Design review of a minibinder against an Opitutae DUF4296 protein

The starting design was an 81-residue helical minibinder that laid its first helix across a DUF4296 domain-containing protein from Opitutae.

Target sequence, possibly one domain of the protein: MAPRRRLHAWIAAAALLLGTGCQPQALDEKVTVRDDLSFSMWLSRQSRDLTLTDRRDLTDALQQIKFTVMTASPGLTPAEQTQAAYAQLQGHTIREILSASYTLQHDRIAEEVAALLGREDRYRTVDPAKLNADAREFLEGFKGRMEQRRSEMQRLEDRRLLIETR

Starting binder sequence: NDRRDREYREERIRLNFQLLQMLANQIGNLIEQIRFLAIRRTVEGEEREEDRREQRRLIRELFSPIGQFRDAFEEIVALLQ

Modelled complex:
Amino acid sequence: MAPRRRLHAWIAAAALLLGTGCQPQALDEKVTVRDDLSFSMWLSRQSRDLTLTDRRDLTDALQQIKFTVMTASPGLTPAEQTQAAYAQLQGHTIREILSASYTLQHDRIAEEVAALLGREDRYRTVDPAKLNADAREFLEGFKGRMEQRRSEMQRLEDRRLLIETR
Amino acid sequence: NDRRDREYREERIRLNFQLLQMLANQIGNLIEQIRFLAIRRTVEGEEREEDRREQRRLIRELFSPIGQFRDAFEEIVALLQ
Repeated sequence: MAPRRRLHAWIAAAALLLGTGCQPQALDEKVTVRDDLSFSMWLSRQSRDLTLTDRRDLTDALQQIKFTVMTASPGLTPAEQTQAAYAQLQGHTIREILSASYTLQHDRIAEEVAALLGREDRYRTVDPAKLNADAREFLEGFKGRMEQRRSEMQRLEDRRLLIETR
Repeated sequence: NDRRDREYREERIRLNFQLLQMLANQIGNLIEQIRFLAIRRTVEGEEREEDRREQRRLIRELFSPIGQFRDAFEEIVALLQ
């Protein structure tokens, strides 16, 4: 019973602190625009409350959704793809959309990394003298291309954490 | 009016170029995986059946994003007219 009494005191203190910080944030605004023109105009109004990086990343999030629609439903026209993308944005906050976009991009790269590492393992013992020049150059460049993928994954994770905590 | 229509078309062109970039990245990743399978053949001097099946699967996966790349490019050309 003593932990519950101290818990009530902590909850009351936390509620007081949260109450003083409950001003609306630009990241907590919901997206209601339904086409590219309305999105562009709406995003311009957000420039006072969002960073340039946030605005760019929101535009990239829309493109990631369009890409997903294209790959899942290849028979749609571009207009239908755009409409489907905006339907997925409806009712979600900028924070939710950005967080989901960073997660999607990160996980896509993680799948690429896993697949490439599985293939690379087969060549650990290959004698370089048995390779033609193209194969040698490709394998020599592999470590750098993987480091670029891992660096981008880290960037996306850092961005996600930042958006979720701001 | 004509300025608003031009600005709309320019925005759509920009968005389609971003889609082309994402498709190019997908195609590049598939090609990188295919090149790993091809290297095994040059080293061992023989084709493994499982590598042949996997290579055919990856090549089939290329057809959709290549087609989508072409379609996005054709839309950009149409918007420039």

The helix spanned two target patches. Binder L15, Q18, L19, M22, L23 and Q26 covered the one around target Q63, F67 and M70. At the other, binder F36 and I39 nestled against target Y123, F138 and L139, while binder E32 paired with target R145 and R149. The second helix added salt bridges to target R119 and R122.

Every structure and binding change here came from computation, and none was measured. Swaps always name binder residues, and the partners they touch belong to the target.

The first variant was Q18M+E32D. Q18 had touched target Q63, and E32 had met L116 and F138 besides its two arginines. Predicted affinity turned out higher, making this the best design so far. In a shifted pose, M18 also reached target Q64 and F67, D32 kept F138 and R145, and binder E11 gained a salt bridge to target K66. Methionine's broader packing may have helped, though neither swap was tested alone.

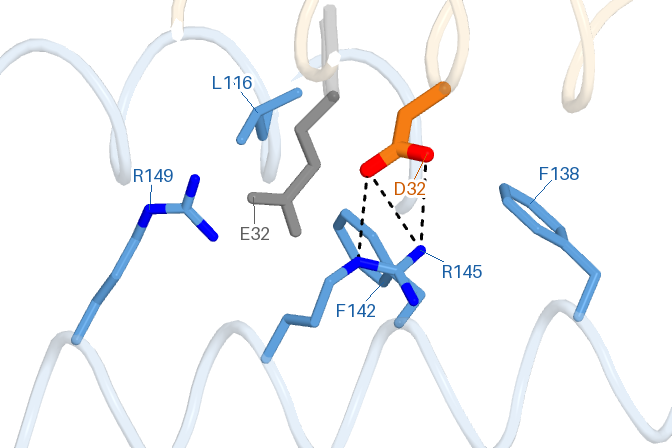
E32D near target F138, R145 and R149, with the old side chain gray, the new one orange and target residues blue. Dashes in these pictures mark polar contacts in a single prediction; a bond that most other predictions lack is treated as absent in the text.

E11A+M18A shortened the partners of target K66 and of Q63, Q64 and F67. Recognition of the target was predicted to deteriorate. The binder moved, the K66 salt bridge vanished, and A18 reached only Q63. The alanines probably offered too little surface to replace what was lost.

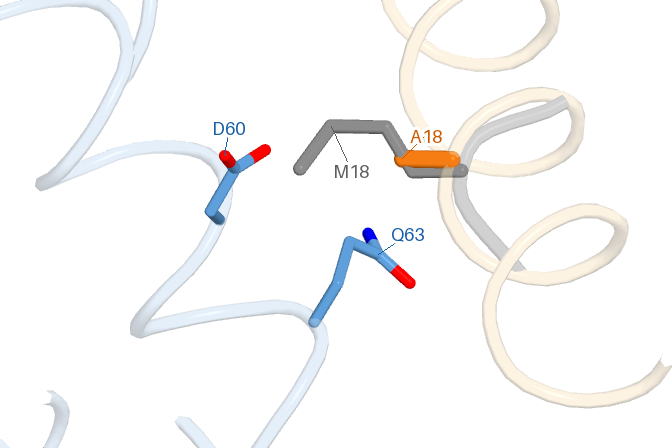
M18A beside target D60 and Q63, with the old binder laid onto the new pose.

E11D+F36L changed the K66 partner and the ring lying against target R119, Y123, F138, L139 and F142. Against the best design so far, modelled binding was about equivalent, and the swaps were not kept. D11 preserved the salt bridge, while L36 lost Y123 and L139 but held the rest. Retaining charge and hydrophobic character apparently sufficed.

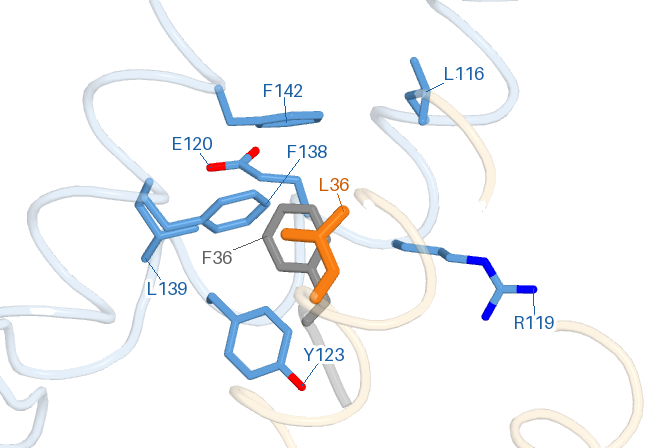
F36L among target R119, Y123, F138, L139 and F142.

E11Q+D32Q+R40Q neutralized the residues facing target K66, R145 and R122, respectively. This variant's predicted grip was far looser than before. No reliable pose emerged, so the loss of the acids' salt bridges is only a plausible cause.

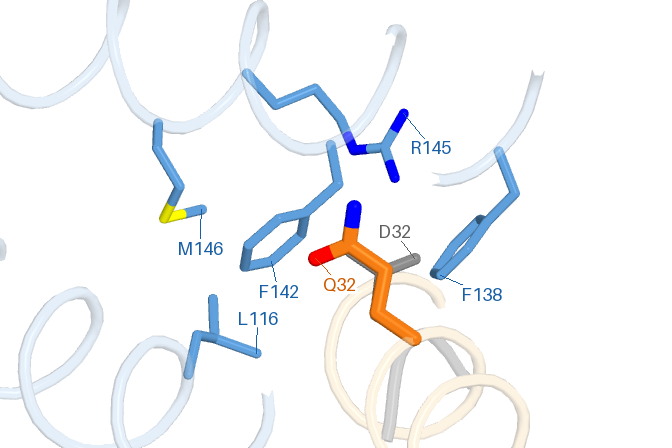
D32Q near target F138, F142 and R145, with the variant laid onto the earlier pose.

Y8H+E11K+R35H replaced residues touching target P78, K66 and F138. What it did was sharply reduce computed binding. The binder could not be placed with confidence, though a lysine at position 11 may have been repelled by target K66.

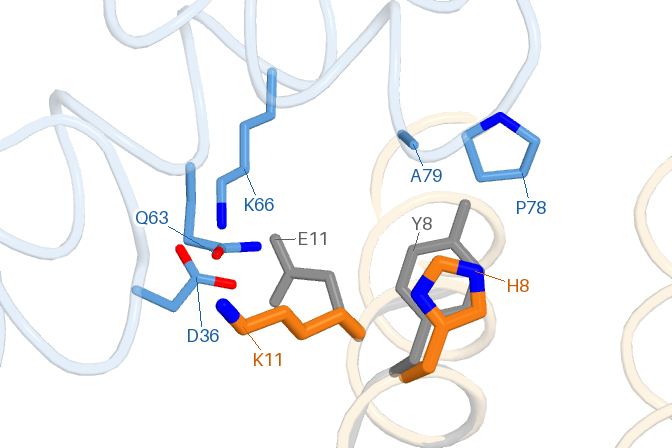
E11K and Y8H near target D36, K66 and P78, with the variant laid onto the earlier pose.

In R14N+F36M, the old arginine had grazed target Q63 and the phenylalanine had sat in the aromatic patch. Predicted affinity turned out essentially unchanged, and neither swap was carried forward. N14 made no lasting contact, while M36 retained target Y123, F138, L139 and F142, suggesting that a flexible hydrophobic chain could stand in for the ring.

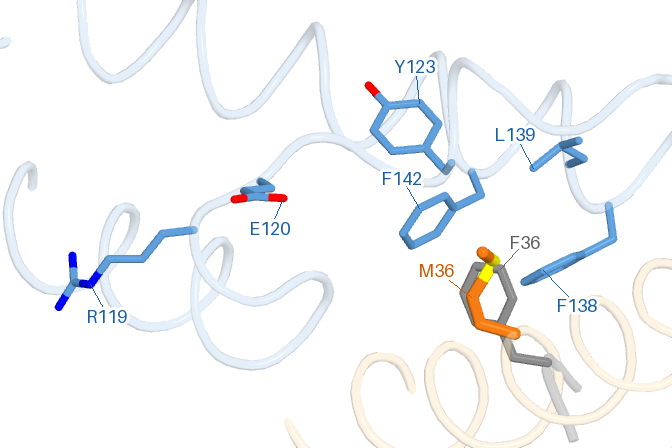
F36M among target Y123, F138, L139 and F142.

M18I+L37F altered the methionine spanning target Q63, Q64 and F67 and a leucine that brushed R122. Modelled recognition deteriorated greatly. F37 found target R119, but I18 held only Q63, and the shifted binder lost its salt bridge to K66. Branched isoleucine may have lacked methionine's reach.

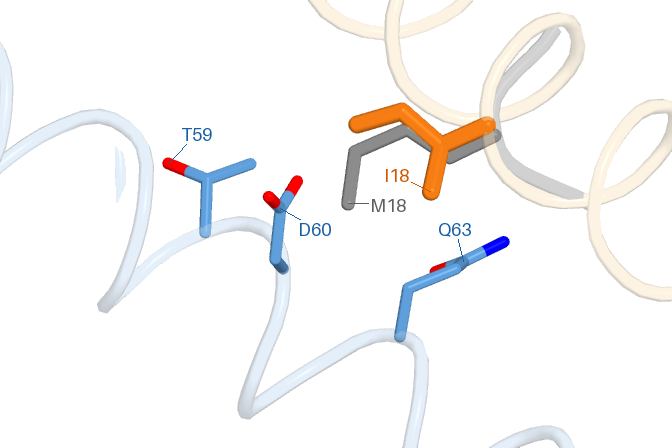
M18I beside target T59, D60 and Q63, with the old binder laid onto the new pose.

M18F+Q33L changed that same methionine and a glutamine that touched target L116 and hydrogen-bonded to R119. Compared with the best design so far, predicted binding was far weaker. The pose moved, F18 met only Q63, L33 had no steady partner, and binder N25 lost its hydrogen bonds. Either a poorly fitting rigid ring or the missing polar contacts could have been responsible.

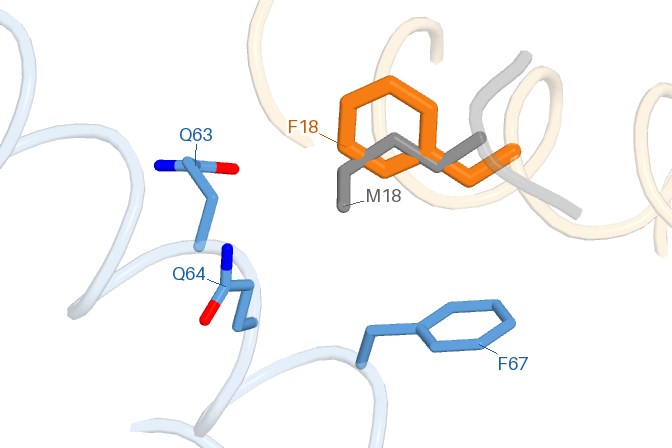
M18F beside target Q63, Q64 and F67.

M18V+L19Y+F36H replaced both neighboring residues resting on target F67, along with the ring in the aromatic patch. The computed grip was much looser than before. With no dependable pose, contacts could not explain this, although a short valine and a polar histidine might both have weakened hydrophobic packing.

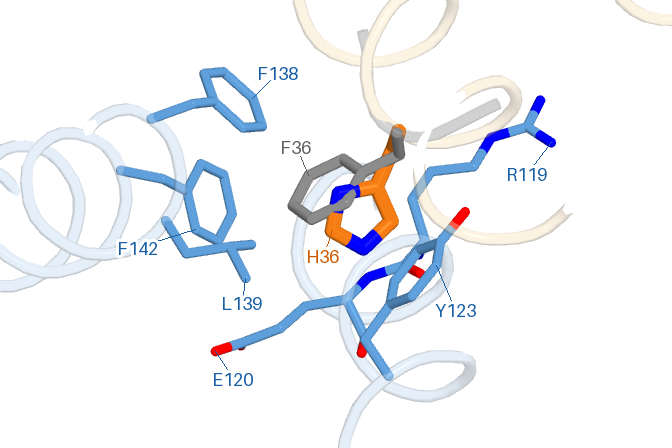
F36H among target Y123, F138, L139 and F142, with the variant laid onto the earlier pose.

Y8F+E11R changed the partners of target P78 and K66. Its effect was to cut predicted binding steeply. In the altered pose, F8 lay on target D36 and L37, R11 met S40, and binder L15 left target K66, F67 and M70. Reversing the charge opposite K66 may have dislodged this end of the helix.

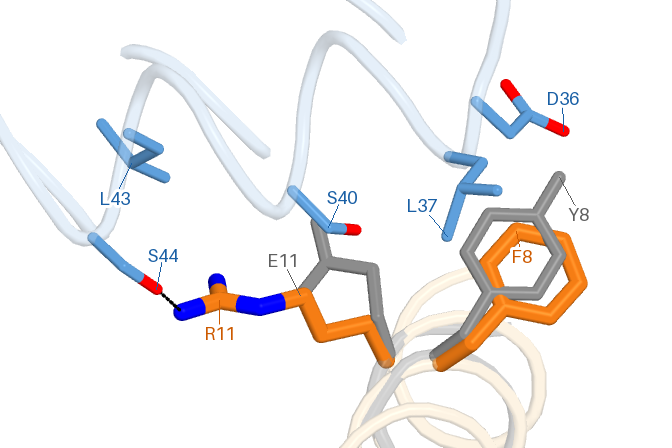
E11R and Y8F near target D36, L37 and S40, with the old binder laid onto the new pose.

In D2S+Y8E+N25R, D2 had lacked a regular partner, Y8 had touched target P78, and N25 had hydrogen-bonded to E112 and R149. Expected affinity came out lower. E8 settled on target L37, neither S2 nor R25 engaged, and the K66 salt bridge broke as the binder shifted. The lost polar contacts were a likely cost.

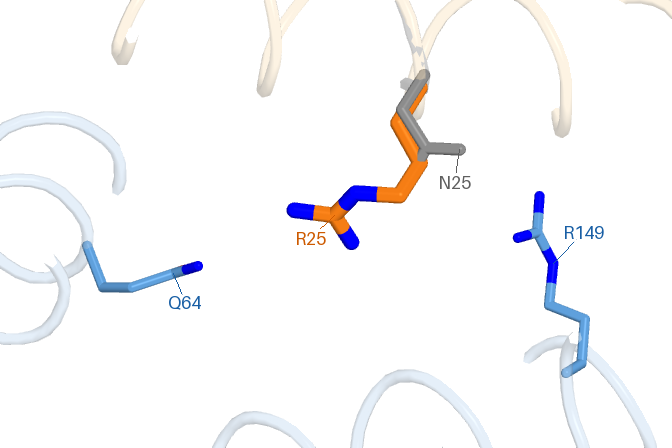
N25R near target Q64 and R149, with the old binder laid onto the new pose.

E11R+L58I swapped the K66 partner and a second-helix leucine that only skimmed target R119. Recognition was predicted to deteriorate severely, and no trustworthy pose was found. Because L58 was peripheral, this added to the suspicion that position 11 tolerated positive charge poorly.

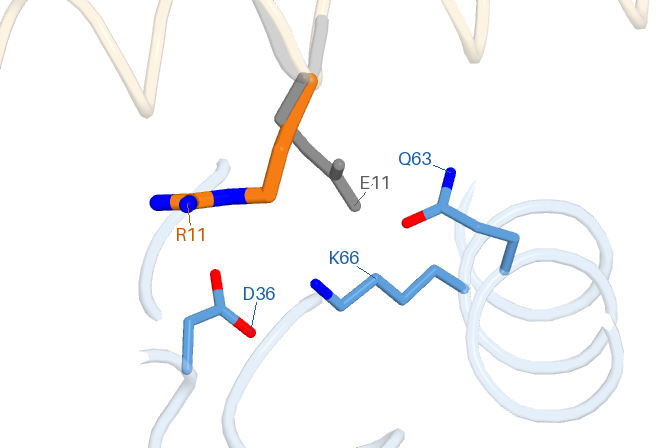
E11R near target D36, Q63 and K66, with the variant laid onto the earlier pose.

E11Y+R35T+R40A replaced the K66 partner, an arginine on target F138 and another close to target R122. Relative to the best design so far, modelled binding was stronger, and all three swaps were kept. The pose shifted, with Y11 lying against target D36, F39, S40 and T59 and hydrogen-bonding to Y86. T35 kept F138, and A40 made a backbone hydrogen bond with Y123. The ring's packing may have outweighed the lost salt bridge, and removing R40 probably eased repulsion from R122.

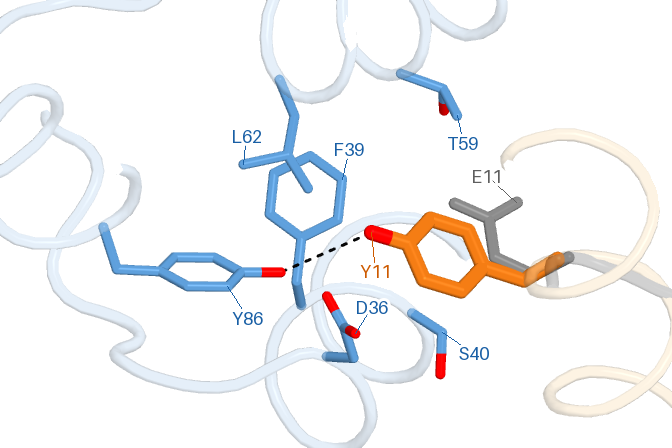
E11Y among target D36, F39, S40, T59 and Y86, with the old binder laid onto the new pose.

On that new base, D32N+I39V+R48Q changed the acid paired with target R145, the isoleucine on Y123, A135 and F138, and a loop arginine near R122. The predicted grip was looser than before. N32 traded the salt bridge for a hydrogen bond, both N32 and V39 lost F138, and Q48 made no stable contact. Those losses seemingly exceeded any relief from charge repulsion.

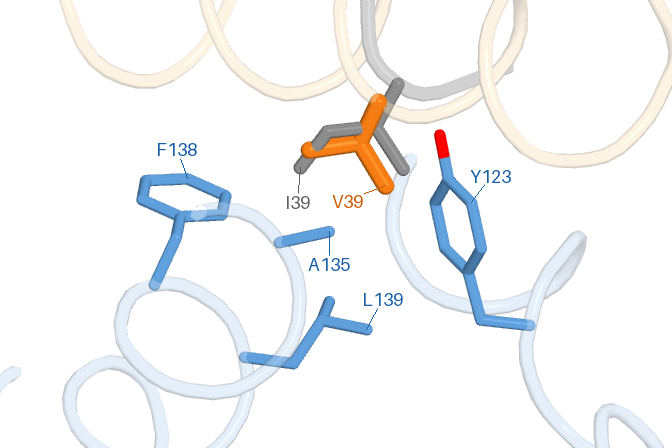
I39V beside target Y123, A135, F138 and L139.

Y11D+M22Q+R48P replaced the tyrosine by target F39, a methionine on Q63, Q64 and F67, and the same loop arginine. Together the swaps reduced computed binding. D11 regained the K66 salt bridge but sat near acidic target D36, Q22 kept only F67, and P48 had no steady partner. The restored charge pair apparently did not repay the lost packing.

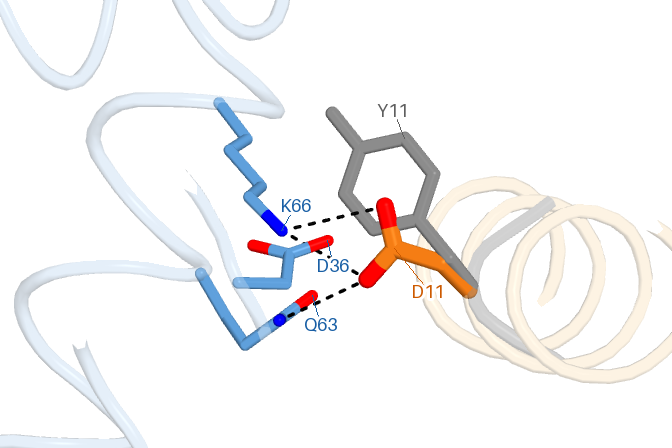
Y11D near target D36, Q63 and K66, with the old binder laid onto the new pose.

In N16H+N25R+N29V, N16 had made no consistent contact, N25 now only grazed target R149, and N29 rested on E112. Predicted affinity turned out higher, and the swaps were kept. H16 stayed unengaged, V29 retained E112, and R25 formed a salt bridge with E112 despite nearby target R108. Binder D32 also gained target R149, and binder I39 gained L139. The new charge pairs probably helped. N25R had found no partner earlier, so its value may depend on the pose and neighboring swaps.

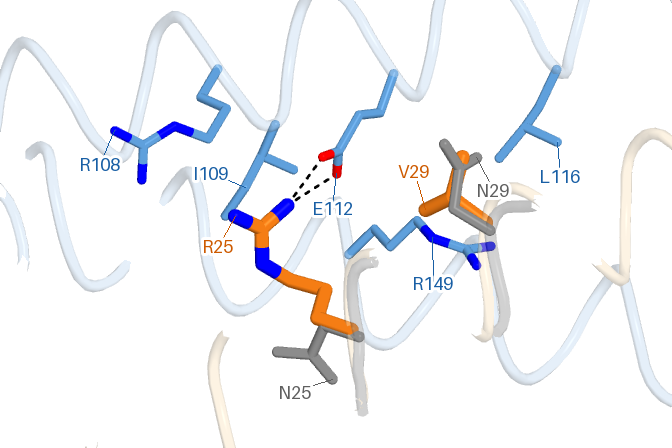
N29V and N25R near target R108, E112, L116 and R149.

That variant was the overall best, carrying E11Y+N16H+Q18M+N25R+N29V+E32D+R35T+R40A. It was predicted to bind far better than the start, with a confidently modelled interface.

Final binder sequence: NDRRDREYREYRIRLHFMLLQMLARQIGVLIDQITFLAIARTVEGEEREEDRREQRRLIRELFSPIGQFRDAFEEIVALLQ

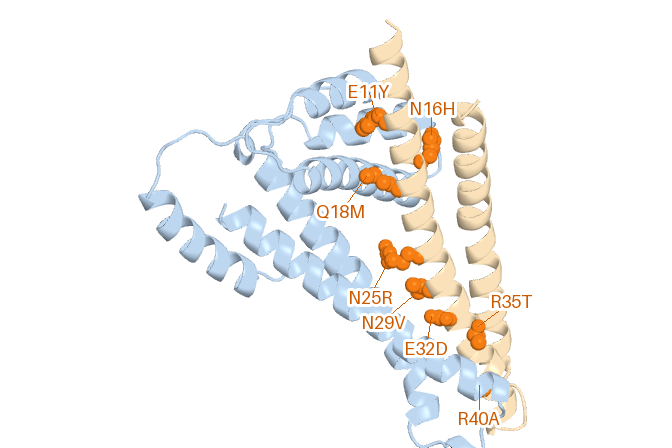
The final complex, with the target pale blue, the binder pale orange and side chains that differ from the start as orange spheres.

Since every variant combined swaps, the preferences at each position are inferences. On one side of the interface, the predictions favor tyrosine at binder position 11 against target F39 and its neighbors, with methionines at 18 and 22 around target Q63. An acid at 11, paired with target K66, is a workable alternative. On the other side, they favor a hydrophobic residue at 36 (phenylalanine, methionine or leucine) and isoleucine at 39 against the patch around target F138. Between these anchors, they favor aspartate at 32 facing target R145 and R149, glutamine at 33 for target R119 and, where the pose allows, arginine at 25 with valine at 29 beside target E112. They weigh against positive charge at 11, small, branched or aromatic replacements at 18, neutral amides at 32, polar swaps at 22 or 36, and possibly an arginine at 40 crowding target R122.